Interviewer: The target is a RelE/ParE family toxin from a type II toxin-antitoxin system of Inhella sp.: MSSAQGGFQVSYTRQAQDDLLRLYDFLLARARHSEDLARAQEVIDQLREHVERRLSQTPHLYRHPLGNPHLRELVVAAPGAGYVALYDITDSRKVTVIAVRHQLEDDYL

The starting binder is a nanobody, numbered sequentially along its chain: EVQLVESGGGVVQPGGSLRLSCVASRISVSSIATAWYRQTPGNQRDWLATITRYGNLFYADSVKGRFTVSRDNAKNTVYLQMNSLRPEDTALYYCRDGITGYWGQGTLVTVSS

How does it sit?

Designer: The poses and binding changes here come from computer modelling, with nothing measured at the bench. The nanobody lies against a helical face. Its Ala33 and Thr50 meet the target's Tyr24, while its Trp47 and Phe58 cover the target's Leu37. In CDR3, Ile99 occupies a hydrophobic patch, and Arg96 pairs with the target's Asp45.

Interviewer: The opening round takes the binder's Ile99 to Trp. What happens?

Designer: It underperforms the start badly in silico. Isoleucine nestles against the target's Leu20, Leu21 and Tyr24, whereas tryptophan yields no dependable pose. The indole is probably too bulky.

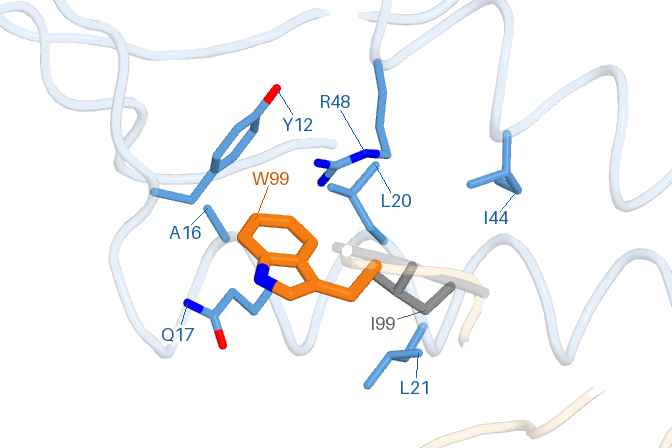
Ile99 to Trp, old side chain gray and new orange, with target residues including Leu20, Leu21 and Ile44 in blue. Dashes in these pictures mark polar contacts in a single prediction; the discussion ignores those that don't recur across predictions.

Interviewer: What about Ala33 to Val, in CDR1?

Designer: That underperforms. Valine still touches the target's Tyr24, but the binder's Thr50 loses its hydrogen bond and packing with that ring. The branched side chain may crowd their meeting point.

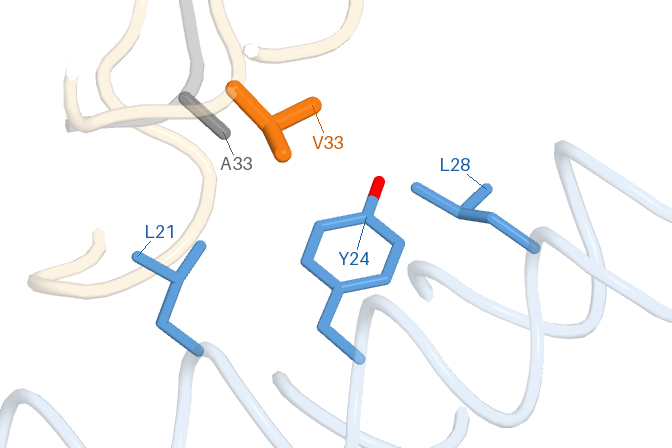
Ala33 to Val, with the target's Leu21, Tyr24 and Leu28.

Interviewer: And Thr50 to Tyr, in CDR2?

Designer: It underperforms by a wide margin, and the model cannot place it reliably. Threonine offers the target's Tyr24 a hydroxyl on a short side chain; tyrosine likely overshoots.

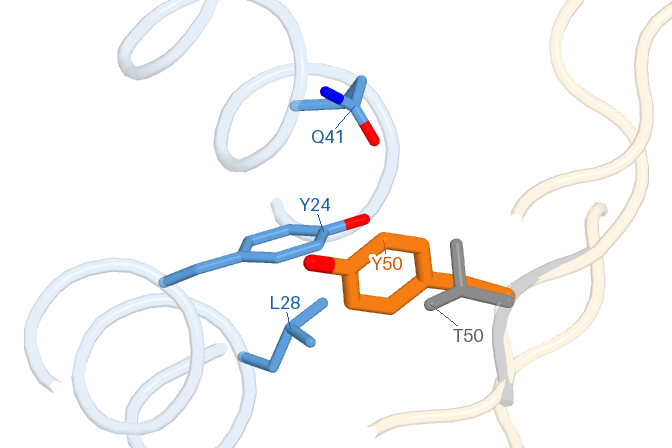
Thr50 to Tyr, laid onto the earlier design's pose, with the target's Tyr24, Leu28 and Gln41.

Interviewer: How does Arg96 to Lys fare?

Designer: It outperforms the start in silico and becomes the incumbent, our running best. Both residues form a salt bridge with the target's Asp45. Elsewhere, the binder's Asp61 bond to the target's Ser34 shifts to a backbone hydrogen bond. Neither observation clearly explains the gain.

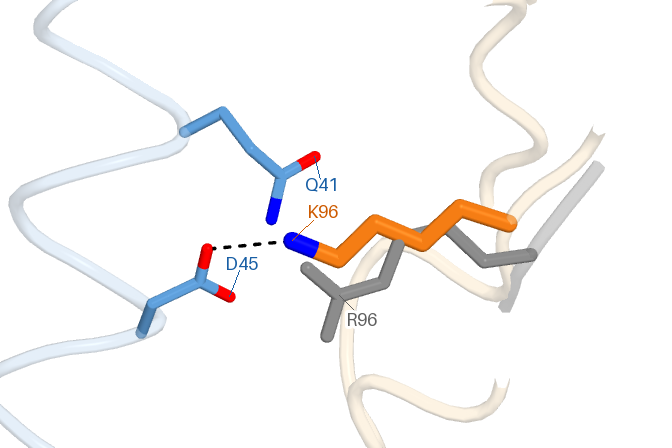
Arg96 to Lys, with the target's Gln41 and Asp45.

Interviewer: With Lys96 carried forward, what does Ile99 to Val do?

Designer: It underperforms the incumbent. Valine keeps the contacts with the target's Leu20, Leu21 and Tyr24, and the backbone bond to Arg48. Being a carbon shorter, it may fill the space less well in this design.

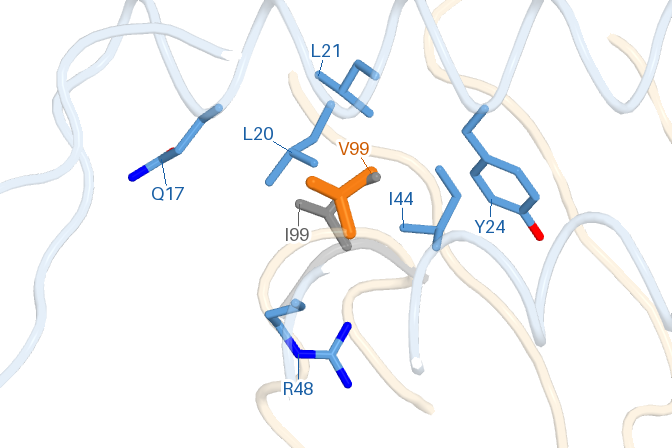
Ile99 to Val, with the target's Leu20, Leu21, Tyr24 and Arg48.

Interviewer: Next door, Gly98 to Leu?

Designer: This substitution underperforms heavily. Leucine reaches the target's Tyr24, but glycine's backbone hydrogen bond to the target's Gln41 disappears. The binder's Ile99 also loses the target's Leu20 and Tyr24, and Thr100 loses its bond to the target's Arg48. Leucine seems to pry the loop away.

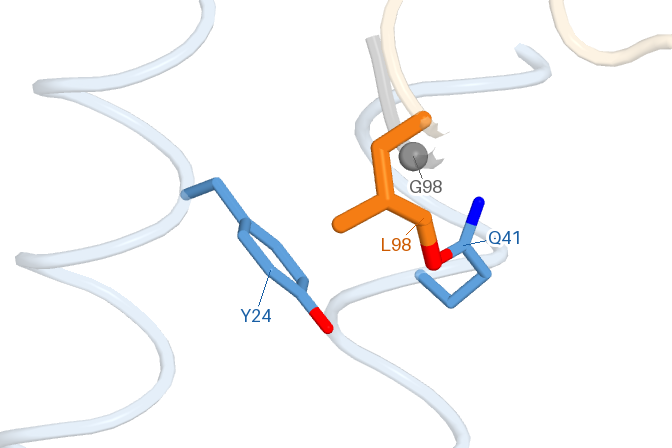
Gly98 to Leu, with the target's Tyr24 and Gln41.

Interviewer: And Gly98 to Asp?

Designer: It greatly underperforms too, leaving the binding mode uncertain. Where glycine simply bonds through its backbone, aspartate would put a charge near the target's Tyr24, plausibly at a steep cost in lost hydration.

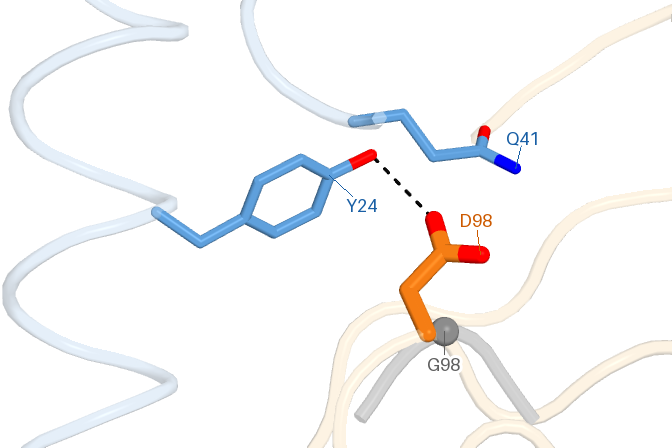
Gly98 to Asp, with the target's Tyr24 and Gln41.

Interviewer: Further along CDR3, Gly101 to Ala?

Designer: Alanine underperforms. Either residue only grazes the target's Arg48. The binder's Ile99 gains contact with the target's Ile44, while Asp61 loses its backbone bond to the target's Ser34. The loop may need glycine's flexibility, though these contacts don't establish that.

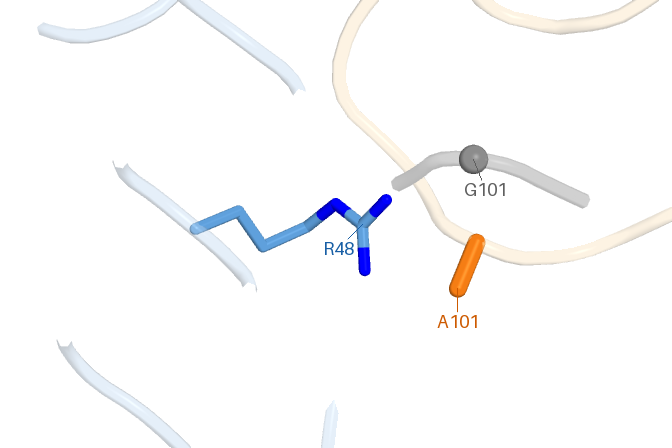
Gly101 to Ala, with the target's Arg48.

Interviewer: What comes of Ile32 to Lys, in CDR1?

Designer: In silico it underperforms severely, with no trustworthy placement. Isoleucine only brushes the target's Leu21, so lost contact explains little. Perhaps it supports the loop's shape in a way a charged residue cannot.

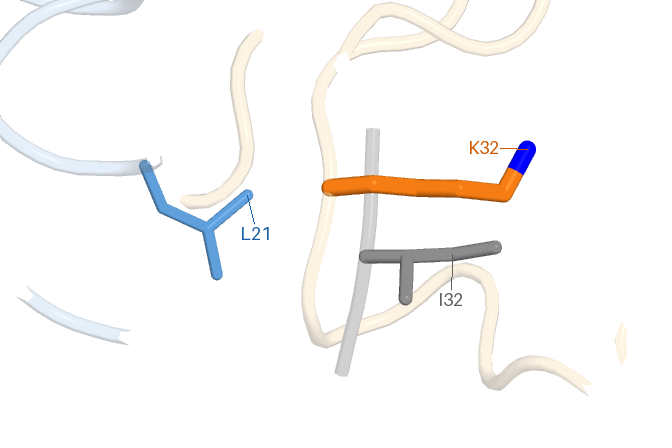
Ile32 to Lys, with the target's Leu21.

Interviewer: Then Phe58 to Leu, in CDR2?

Designer: It underperforms sharply. Phenylalanine spans the target's Leu28 and Leu37, and with leucine the pose becomes unreliable. Hydrophobicity alone appears insufficient; the broad, flat ring probably matters.

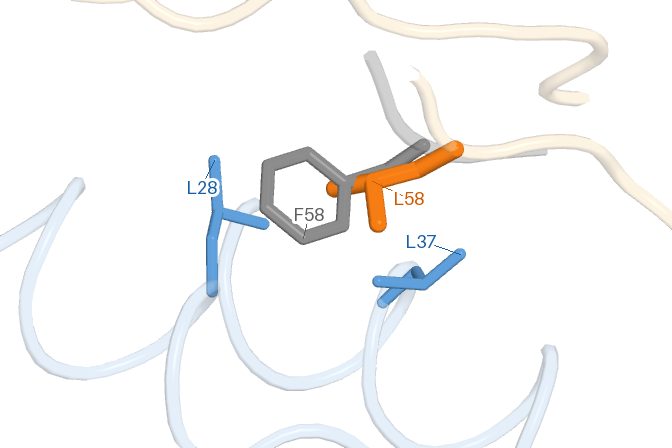
Phe58 to Leu, with the target's Leu28 and Leu37.

Interviewer: How about Arg53 to Trp?

Designer: Tryptophan underperforms by a long way. In the incumbent, arginine lies along the target's Leu21 and forms a salt bridge with its Asp18. Tryptophan touches both but cannot pair with the acid, which likely accounts for the loss.

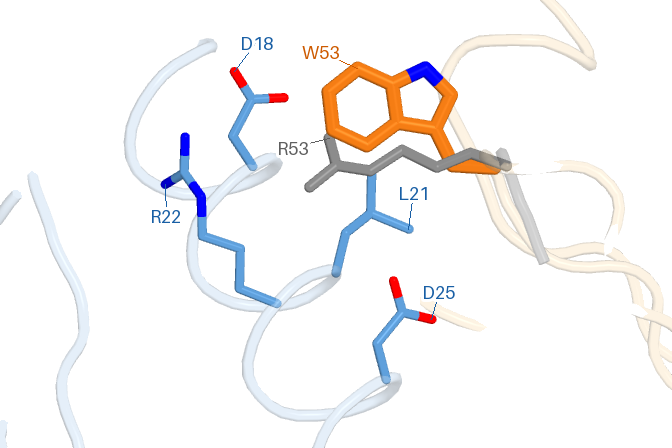
Arg53 to Trp, with the target's Asp18, Leu21, Arg22 and Asp25.

Interviewer: Back in CDR3, Ile99 to Gly?

Designer: It underperforms drastically, and no convincing complex emerges. Removing the side chain presumably leaves the target's Leu20, Leu21 and Tyr24 uncovered and loosens the loop.

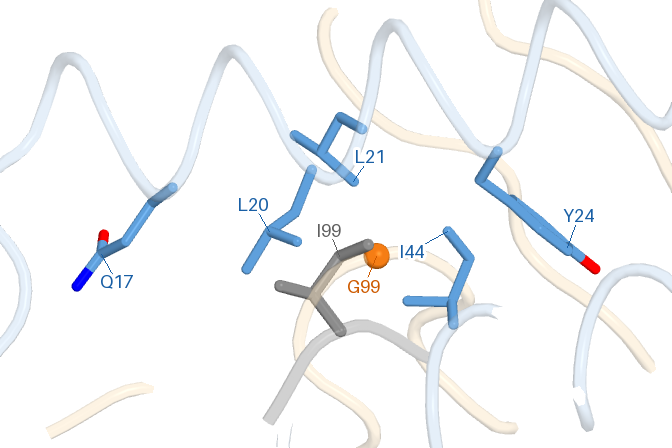
Ile99 to Gly, with the target's Leu20, Leu21, Tyr24 and Ile44.

Interviewer: What does Ala35 to Thr bring?

Designer: It performs on a par with the incumbent and isn't kept. Alanine hardly reaches the target's Gln41, while threonine hydrogen-bonds to both Gln41 and Tyr24. New bonds need not improve predicted binding, possibly because polar groups give up water to form them.

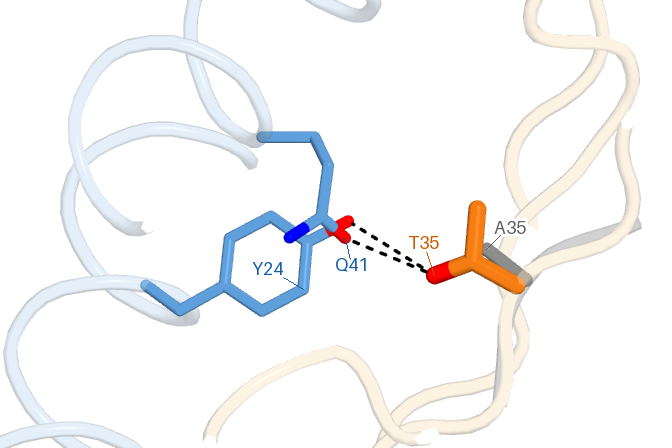
Ala35 to Thr, with the target's Tyr24 and Gln41.

Interviewer: And Ser31 to Gly?

Designer: The result is essentially level, so serine stays. Both residues sit at the fringe of the target's Leu21, suggesting that the hydroxyl contributes little.

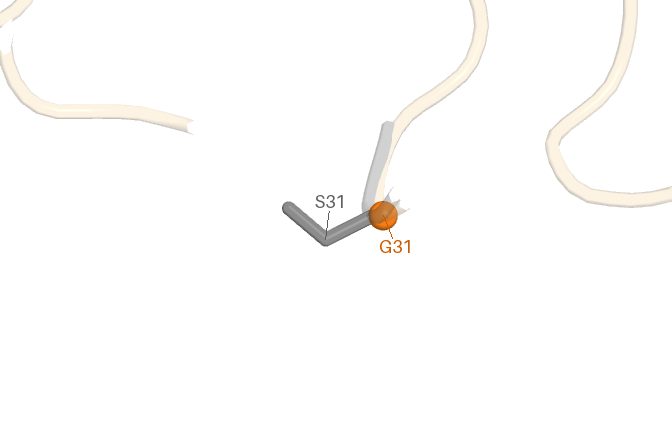
Ser31 to Gly, with no target residue near enough to draw.

Interviewer: The next round takes Tyr59 to His, in CDR2.

Designer: That underperforms dramatically. Tyrosine skims the target's Ser34 and Leu37, histidine only Leu37. The binder's Arg53 even gains a salt bridge to the target's Asp25, so the contacts don't explain a drop this large.

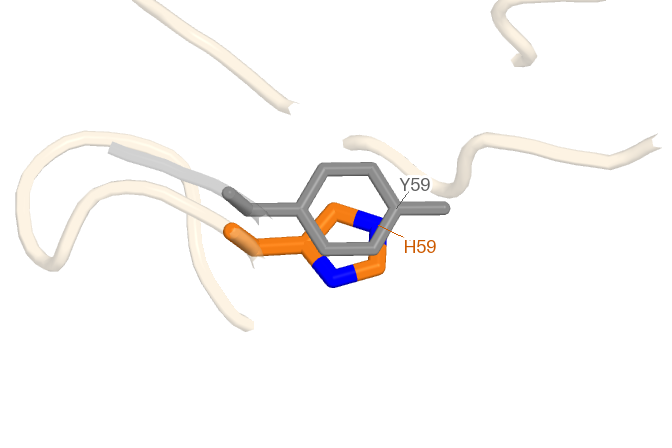
Tyr59 to His, with no target residue near enough to draw.

Interviewer: What of Ile99 to Tyr?

Designer: It underperforms steeply, without a credible pose. As with tryptophan, a large rigid ring seems unable to take isoleucine's place among the target's Leu20, Leu21 and Tyr24.

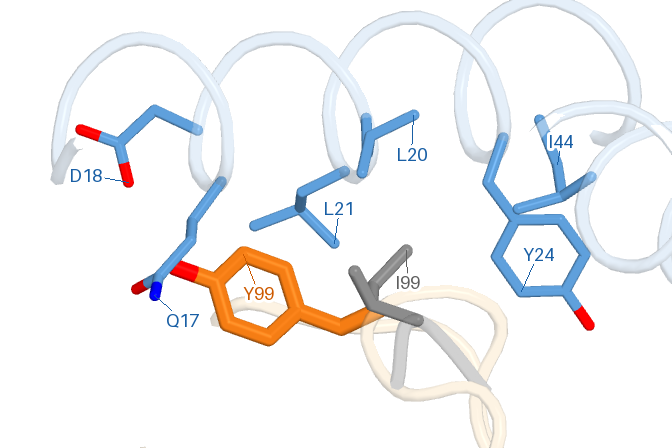
Ile99 to Tyr, with the target's Leu20, Leu21, Tyr24 and Ile44.

Interviewer: And Gly98 to Ala?

Designer: Alanine outperforms the incumbent in silico and takes over. It adds contact with the target's Tyr24 while preserving the backbone bond to the target's Gln41. A methyl apparently fits where leucine and aspartate ask too much.

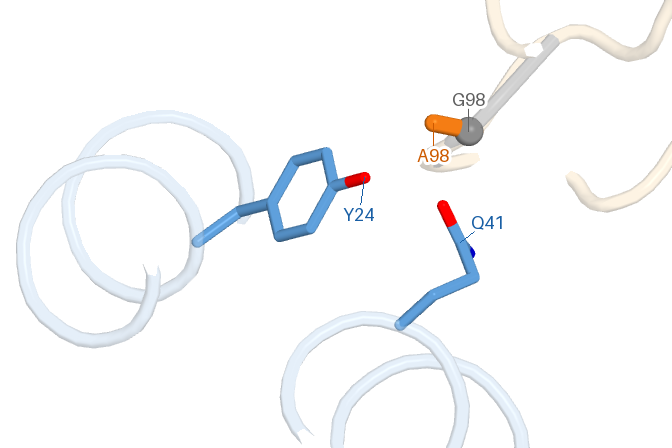
Gly98 to Ala, with the target's Tyr24 and Gln41.

Interviewer: With Lys96 and Ala98 in place, how does Ile99 to Val do?

Designer: This time it roughly matches the incumbent, and isoleucine is retained. Valine holds the same contacts and also reaches the target's Ile44. Since it underperformed beside Gly98, the neighbouring methyl may compensate for its smaller size.

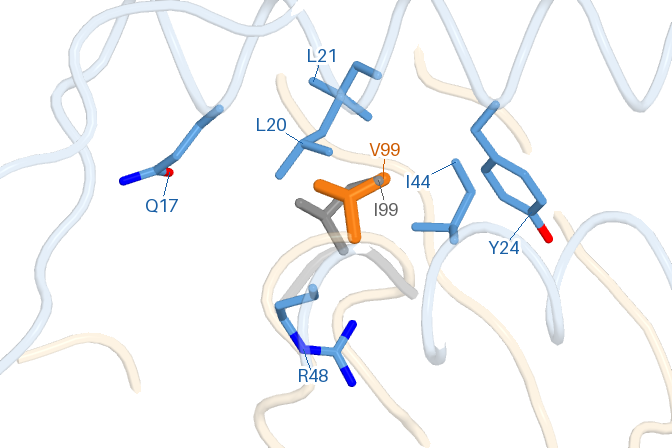
Ile99 to Val, with the target's Leu20, Leu21, Tyr24, Ile44 and Arg48.

Interviewer: Which design comes out best overall?

Designer: The one carrying Arg96 to Lys and Gly98 to Ala. It far outperforms the start in silico, with a confidently predicted interface. Its sequence is: EVQLVESGGGVVQPGGSLRLSCVASRISVSSIATAWYRQTPGNQRDWLATITRYGNLFYADSVKGRFTVSRDNAKNTVYLQMNSLRPEDTALYYCKDAITGYWGQGTLVTVSS

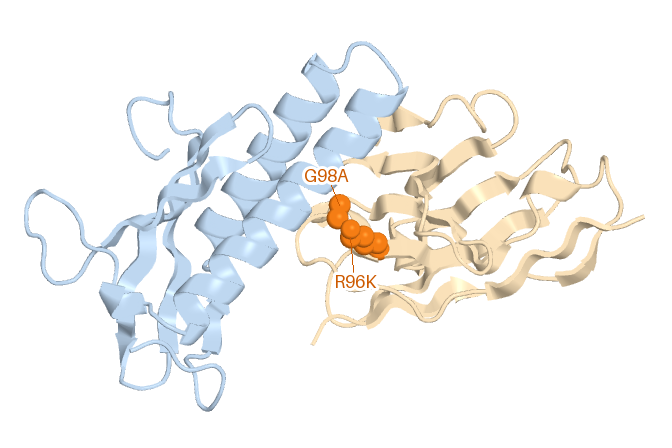
The final complex, target pale blue and binder pale orange, with the substituted side chains Lys96 and Ala98 as orange spheres.

Interviewer: So what does this target want from a binder?

Designer: The predictions favor a close fit around the target's Tyr24: alanine at binder positions 33 and 98, threonine at 50, and a branched aliphatic residue at 99 to cover the target's Leu20 and Leu21. Isoleucine is the safer choice there, with valine comparable beside Ala98. The CDR3 backbone should stay within bonding reach of the target's Gln41 and Arg48.

They also favor phenylalanine at 58 over the target's Leu28 and Leu37, and positive charges facing its acids: Arg53 for Asp18, and lysine rather than arginine at 96 for Asp45. The binder's Trp47, Tyr54 and Asp61 make contacts too, but are untested. Its positions 31 and 35 tolerate the small changes tried, while Ile32, Tyr59 and Gly101 are best kept despite their marginal contact. The things to avoid are extra bulk at 33 or 50, a large or acidic residue at 98, and an aromatic ring or glycine at 99.